# Interface substitutions in a minibinder against a DUF4268 protein

The binder covered a surface of strands, loops and an adjoining helix on a DUF4268 domain-containing protein from Bacillota, where aromatic and aliphatic side chains lay among charged ones.

Target sequence: MKEAHEEGNSFANVNPSKSNWISGFFGISGFKINCVANFDFAMVELYLGKVKKEENKKAFDMLIRYKDDIEKALGVSLVWSREDDMKTSKISYKLNNVSIKNETDWLQMAKFHAEWSKKFYDVIVPYLRNF

Starting minibinder, 82 residues: MKILLKKFENLTESQKEAIREVIENAEEREEDDPEFAKDPNNSLVLVAYPDDGEEPEEIGLLQYIMMGKPLREQIDILKSLL

Predicted starting complex, target first:
Amino acid sequence: MKEAHEEGNSFANVNPSKSNWISGFFGISGFKINCVANFDFAMVELYLGKVKKEENKKAFDMLIRYKDDIEKALGVSLVWSREDDMKTSKISYKLNNVSIKNETDWLQMAKFHAEWSKKFYDVIVPYLRNF
Amino acid sequence: MKILLKKFENLTESQKEAIREVIENAEEREEDDPEFAKDPNNSLVLVAYPDDGEEPEEIGLLQYIMMGKPLREQIDILKSLL
């Protein structure tokens, strides 16, 4: 008895999800978690983008004092980009060797974005709520 | 393509609010980082957070519609869903 080969119908059984779309806004004006996809990578970034440059650099300088604690809690190294010549500062993490052009990469990229946006929110954002 | 965009015609208010927030983020990024915004290789991504045991399926179709376009065109597409 071969039941495993209803190939045309195997995917019709995906249950509808109650998807909550996440924009990256977490309640602090100018600060957000951006998810980026392109032809070379997926990336999650904490974007420090208040109107006043000084506030962004102060937030960055506060966060980087806890760099070792943050990276230990996340289990990875992050890219810490103060960007002194720009208004904004960014702290980011990439999944390399994936591309938005490759449909077979899309699920992995989506899982990366969902996982790491939540991790950034759980681990890093608490530091900003007391700033 | 407008036919593909019809798949998004029944968005919830929560989903529309996420779109408005991503549009705002994208417009801020366009002002603050024009080299990122001009590069048609970049997309800002909406993340669907599925229930346990499900995969985030919606990212691929919207990204397919927007890929290869500079950020301003992505913004205009997103606005058309509202």

Effects on binding were assessed from modelled complexes, so structures and outcomes alike were computed, not measured. Each trial altered the baseline, meaning the best design up to that point. Residues belong to the binder unless assigned to the target.

Initially, the binder's second helix ran from target Trp21 to a charged patch that included target Lys32, Glu45 and Lys87. A long binder loop formed backbone hydrogen bonds with the target, and the fourth helix rested near target Ile100 and Trp106.

## The second and fourth helices and their neighbouring loops

In trial 1, arginine in place of Ile19 and methionine in place of Gly60, applied to the starting design, were predicted to disfavor binding. Ile19 had rested against target Trp21, and Gly60 had grazed target Trp106. Neither replacement held a steady contact, and the binder shifted, taking Phe8, Leu11 and Gln15 off target Trp21. A charge in that largely nonpolar cluster or added bulk at position 60 could have been responsible.

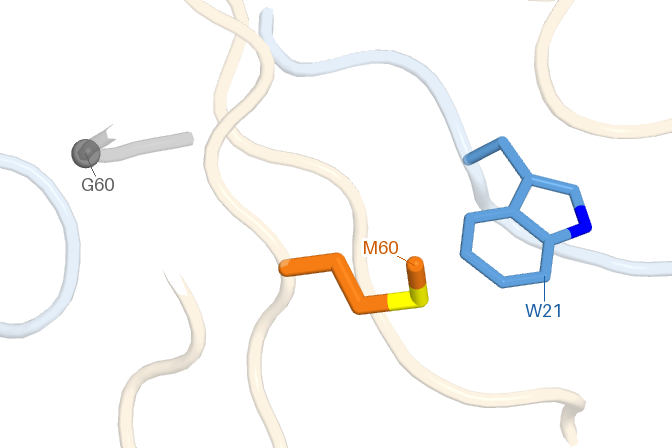
Methionine in place of Gly60 near target Trp21, with the old binder laid onto the new pose, the old side chain gray, the new one orange and the target blue. Throughout, dashed lines are the polar contacts of just the one model drawn; the text counts only contacts that most of the models share.

In trial 2, aspartate in place of Glu28 and leucine in place of Asp33 were expected to lower affinity sharply. Glu28 had formed a salt bridge with target Lys32, and Asp33 had touched target Met86. The shorter aspartate may have fallen short of the lysine, but the variant could not be placed reliably on the target.

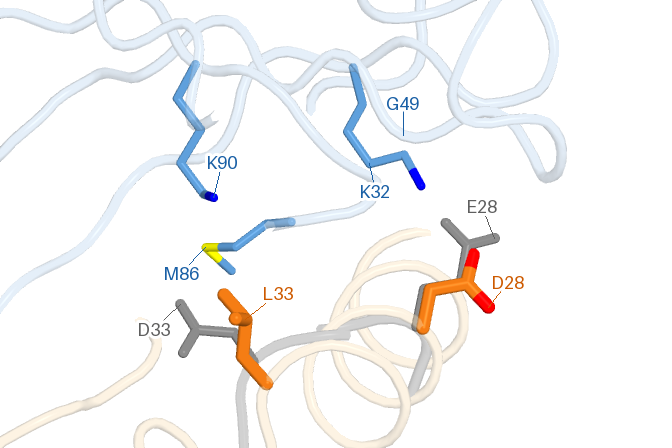
Aspartate in place of Glu28 and leucine in place of Asp33, laid onto the earlier pose beside target Lys32, Met86 and Lys90.

Trial 3, with isoleucine in place of Glu55 and glutamine in place of Tyr64, gave a large predicted affinity gain. Glu55 had reached only target Leu107, whereas Ile55, in a shifted pose, lay against target Trp106, Leu107 and Ala110. A branched hydrocarbon plausibly suited this nonpolar patch better than a carboxylate. Gln64 kept the contact with target Trp106 and added a hydrogen bond to target Glu103, so either substitution could have contributed. Both entered the baseline.

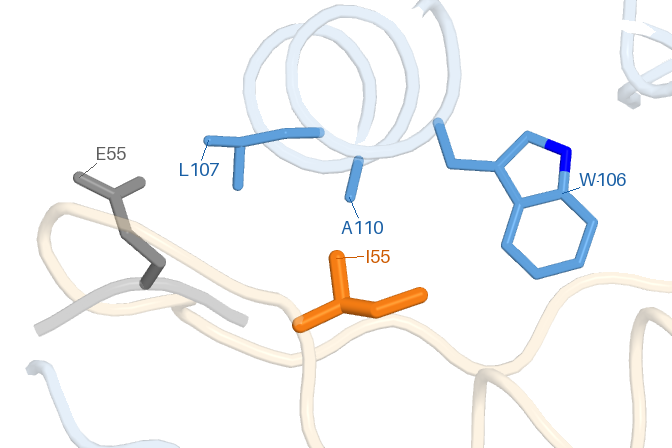
Isoleucine in place of Glu55 beside target Trp106, Leu107 and Ala110, with the old binder laid onto the new pose.

Were the binder to take on leucine in place of Asn25 and aspartate in place of Glu58, as in trial 4, the predicted result would be a large loss of binding. Asn25 had contacted target Lys32, and Glu58 target Trp21. No dependable pose emerged, leaving the cause unresolved.

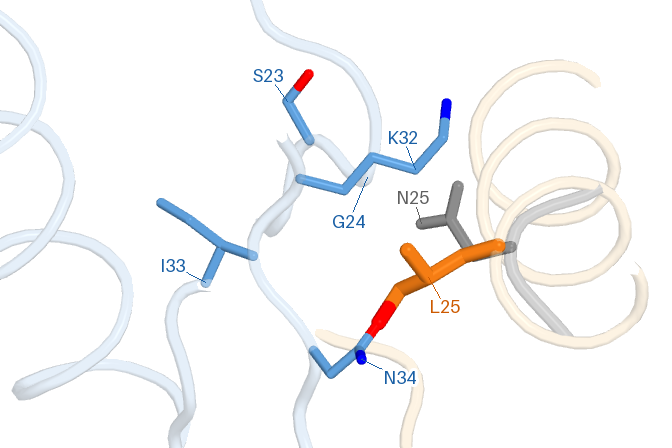
Leucine in place of Asn25, with target Ser23, Lys32 and Asn34.

The trial 5 sequence, containing asparagine in place of Asp32 and valine in place of Gly53, was modelled as binding far more loosely. Asp32 had paired with target Lys87, while Gly53 had only brushed target Leu107. The variant's placement was uncertain, but neutralizing the salt bridge or restricting a flexible loop were both plausible costs.

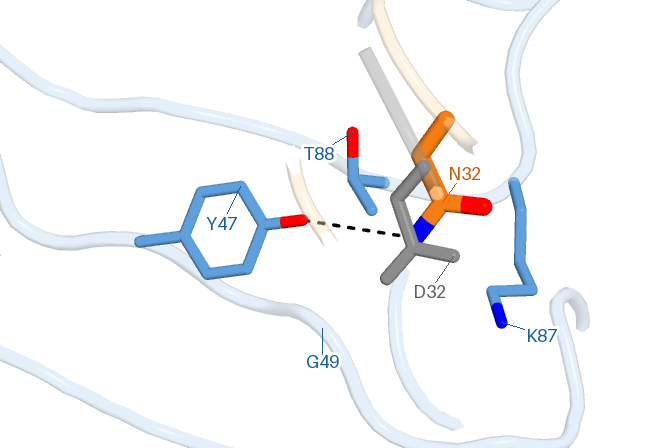
Asparagine in place of Asp32, with target Tyr47, Lys87 and Thr88.

## The long loop and the target's helical face

Applied to the baseline in trial 6, lysine in place of Glu17 and glycine in place of Tyr49 strongly disfavored predicted binding. Position 17 had no steady contact before or after. Tyr49 had lain against target Val14, Pro16, Ser17, Ile22 and Ala114, with a backbone hydrogen bond to target Lys18. Glycine scarcely reached the target and the pose moved, suggesting that the loop had lost an anchor.

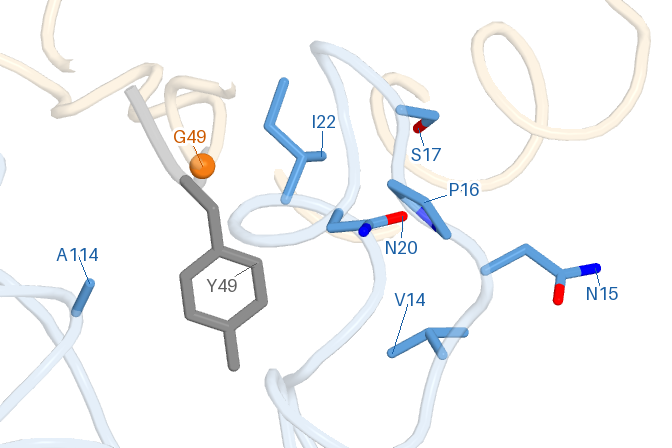
Glycine in place of Tyr49, with target Val14, Pro16, Ile22 and Ala114.

In trial 7, glutamate in place of Tyr49 and alanine in place of Gly60 were expected to raise affinity. Glu49 exchanged the tyrosine's contacts for a salt bridge with target Lys118 and a backbone hydrogen bond with target Asn20, apparently securing the loop by other means. Ala60 settled against target Trp106, where a methyl group may have fitted better than the earlier methionine. Their contributions were not separated, and both joined the baseline.

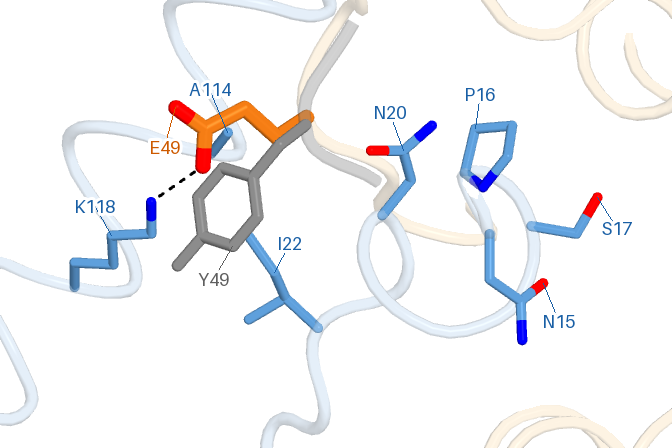
Glutamate in place of Tyr49, with target Asn20, Ile22 and Lys118.

Trial 8, with isoleucine in place of Pro56 and methionine in place of Gln63, gave approximate parity in predicted affinity. Position 56 remained peripheral, and Met63 touched target Ile100 and Trp106 as glutamine had. Contacts gained and lost elsewhere may have balanced out, and the baseline was retained.

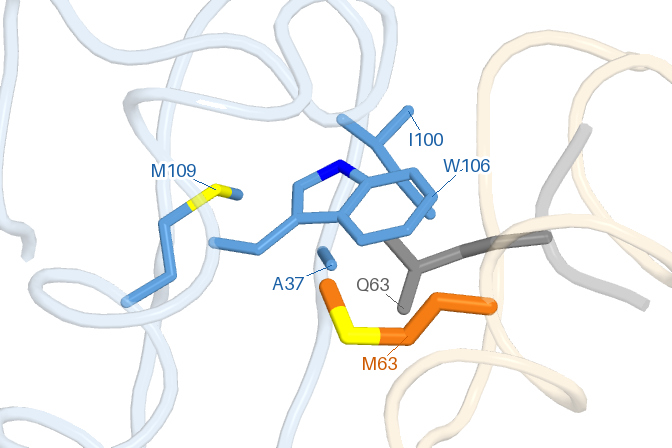
Methionine in place of Gln63, with target Ile100 and Trp106.

With threonine in place of Val47 and glutamate in place of Gln64, the computed result of trial 9 was a large loss of binding. Val47 had sat among target Ile22, Cys35, His113 and Ala114, while Gln64 by then only skimmed target Glu103 and Trp106. No reliable pose was obtained. A hydroxyl in a largely nonpolar pocket, or an acid near target Glu103, might have been unfavorable.

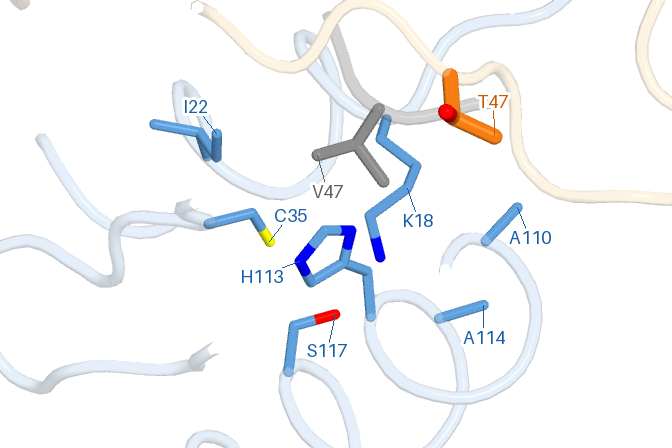
Threonine in place of Val47, with target Ile22, Cys35, His113 and Ala114.

The trial 10 sequence, containing aspartate in place of Ile55 and isoleucine in place of Pro56, was predicted to bind much more loosely. Asp55 left the nonpolar helical patch for target Ser19, and Glu49 lost its salt bridge. Ile56 took up contact with target Leu107, which apparently did not compensate.

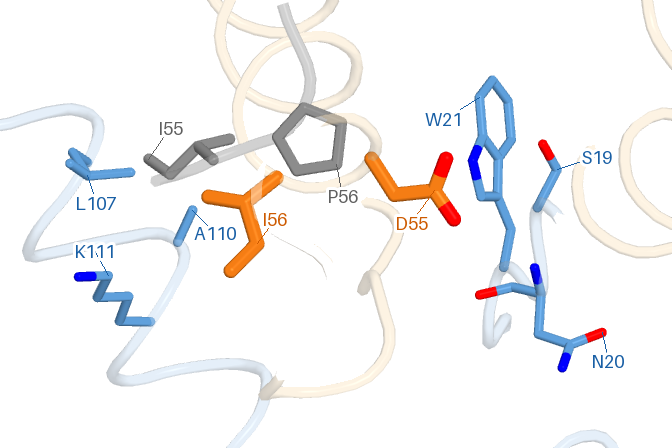
Aspartate in place of Ile55 and isoleucine in place of Pro56 near target Ser19 and Leu107, with the old binder laid onto the new pose.

Applied in trial 11, threonine in place of Val47 and isoleucine in place of Met67 heavily disfavored modelled binding. In a shifted pose, Thr47 lost both the valine's pocket and its backbone hydrogen bond with target Ile22. Ile67 kept the contacts with target Ile100 and Lys101 and added target Phe39, making threonine the likelier cause.

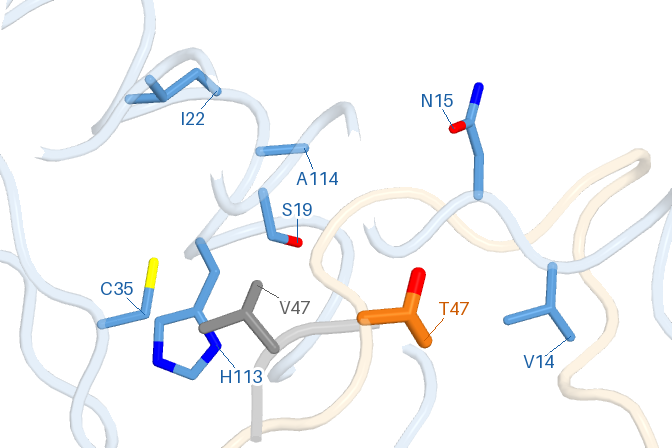
Threonine in place of Val47, with target Ile22, Cys35 and His113.

In trial 12, aspartate in place of Ile55 and methionine in place of Gln63 were expected to lower affinity greatly. The binder moved, Asp55 found no steady partner, and Met63 held target Ile100 but not target Trp106. Aspartate had now fared poorly alongside each member of the neutral pair from trial 8, pointing to position 55.

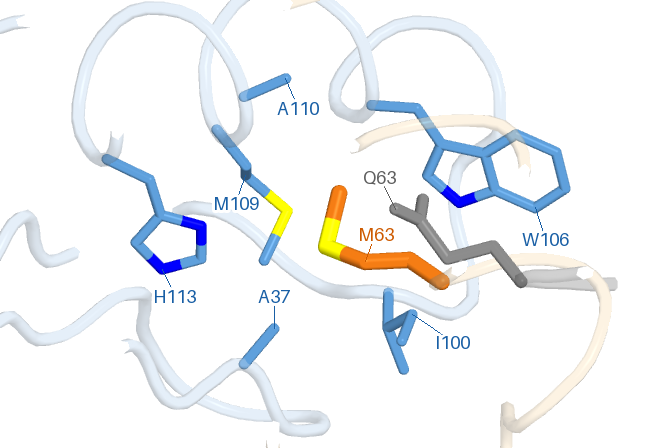
Methionine in place of Gln63, with target Ile100, Trp106 and Ala110.

Trial 13, with threonine in place of Val47 and glutamate in place of Ile55, gave a large predicted affinity loss. The complex was too uncertain to assign contacts. Both substitutions put polar groups where hydrocarbons had met the target, probably weakening two hydrophobic anchors at once.

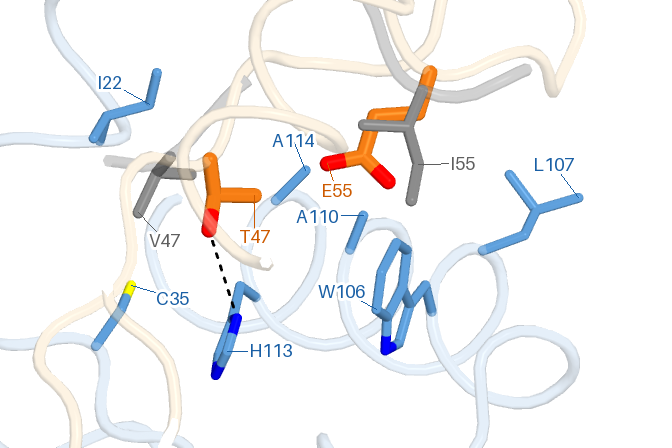
Threonine in place of Val47 and glutamate in place of Ile55, with target Ile22, Cys35, Trp106 and Leu107.

## The second helix and the long loop

Were the binder to adopt phenylalanine in place of Glu28 and glutamine in place of Arg29, as in trial 14, the expected result would be a severe loss of binding. The original residues had formed salt bridges with target Lys32 and Glu45, respectively, and Arg29 had also leaned on target Tyr47. No trustworthy pose emerged, but neither neutral replacement could have preserved those charge pairs.

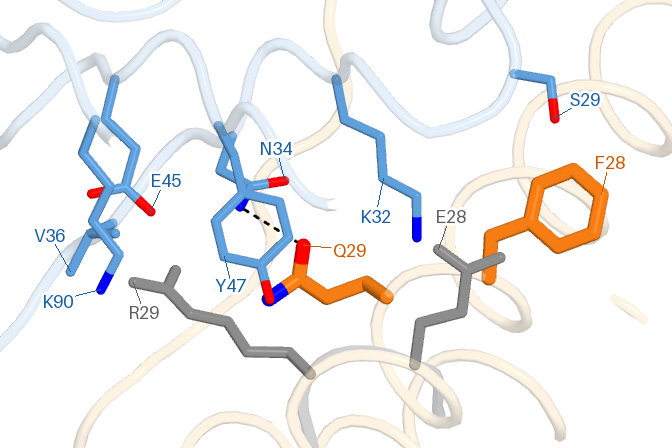
Phenylalanine in place of Glu28 and glutamine in place of Arg29, with target Lys32, Glu45 and Tyr47.

The trial 15 sequence, containing lysine in place of Glu49 and threonine in place of Asp51, was computed to bind far more loosely. Lys49 kept the backbone bond to target Asn20 but lost the salt bridge to target Lys118, suggesting that side-chain charge mattered. Thr51 also lost a marginal contact with target Asn20, and Asp33 no longer paired with target Lys90.

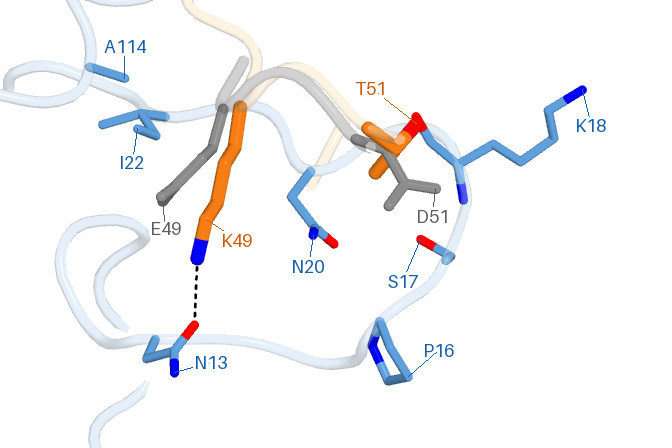
Lysine in place of Glu49 and threonine in place of Asp51, with target Lys18, Asn20 and Ile22.

Applied to the baseline in trial 16, glutamate in place of Asp32 and threonine in place of Val47 strongly disfavored predicted binding. The variant could not be positioned with confidence. Glutamate kept the charge that had paired with target Lys87, though on a longer side chain. Threonine again accompanied a loss, consistent with a cost for burying its hydroxyl.

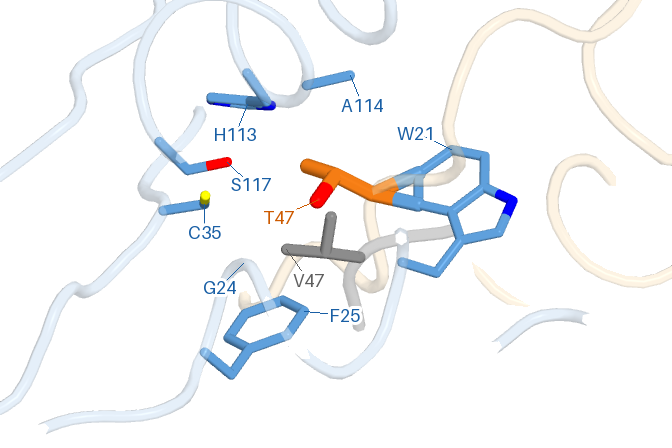
Threonine in place of Val47, with target Cys35, His113 and Ala114.

In trial 17, phenylalanine in place of Ala18 and asparagine in place of Glu49 were expected to reduce affinity substantially. Asn49 kept neither the salt bridge nor the backbone bond. Phe18 reached target Val14 in a shifted pose that separated Phe8, Leu11 and Gln15 from target Trp21. Lost charge, added bulk or both may have contributed.

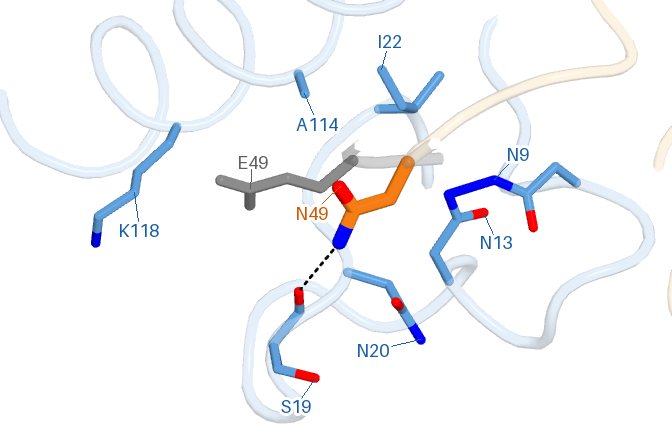
Asparagine in place of Glu49, with target Asn20, Ala114 and Lys118.

Trial 18, with methionine in place of Glu21 and lysine in place of Ile55, gave a steep predicted affinity loss. Met21 preserved the contact with target Phe25, whereas Lys55 made no steady contact and Glu49 lost its salt bridge. Positive charge seemed no better suited to the helical patch than negative charge.

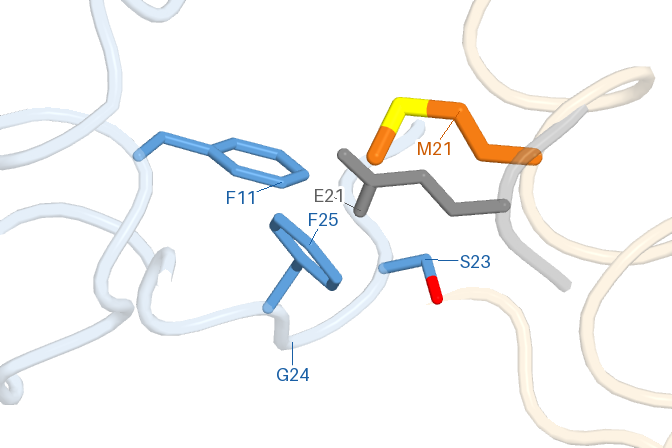
Methionine in place of Glu21, with target Phe11, Ser23 and Phe25.

## The whole interface

The best design came from trial 7 and was predicted to bind far better than the start, with a confidently modelled interface. It carried glutamate in place of Tyr49, isoleucine in place of Glu55, alanine in place of Gly60 and glutamine in place of Tyr64.

Final sequence: MKILLKKFENLTESQKEAIREVIENAEEREEDDPEFAKDPNNSLVLVAEPDDGEIPEEIALLQQIMMGKPLREQIDILKSLL

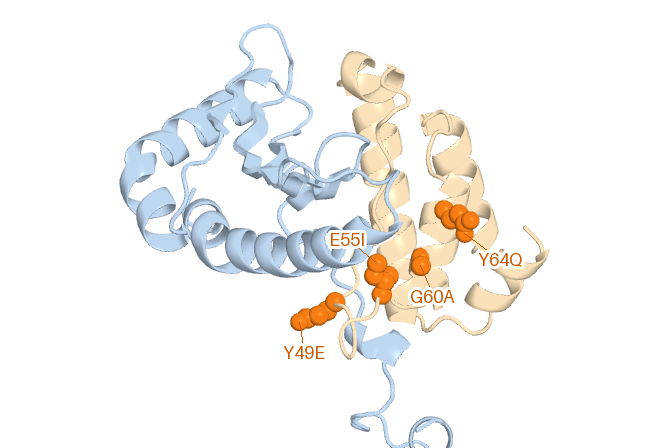
The final complex, with the target pale blue, the binder pale orange and side chains that differ from the start as orange spheres.

Because substitutions came in pairs, preferences at single positions remained inferences. The predictions favored two branched hydrophobic anchors: Val47 among target Ile22, Cys35, His113 and Ala114, and Ile55 against target Trp106, Leu107 and Ala110. They also favored glutamate at position 49, opposite target Lys118, together with a small alanine at position 60. The best design retained Phe8, Leu11 and Ile19 around target Trp21, the long loop's backbone hydrogen bonds at positions 43, 47 and 49, and salt bridges from Glu28, Arg29 and Asp32 to target Lys32, Glu45 and Lys87.

The predictions disfavored designs with threonine at position 47, either charge at position 55, or glycine, lysine or asparagine at position 49, as well as those that altered the second helix's salt-bridging residues.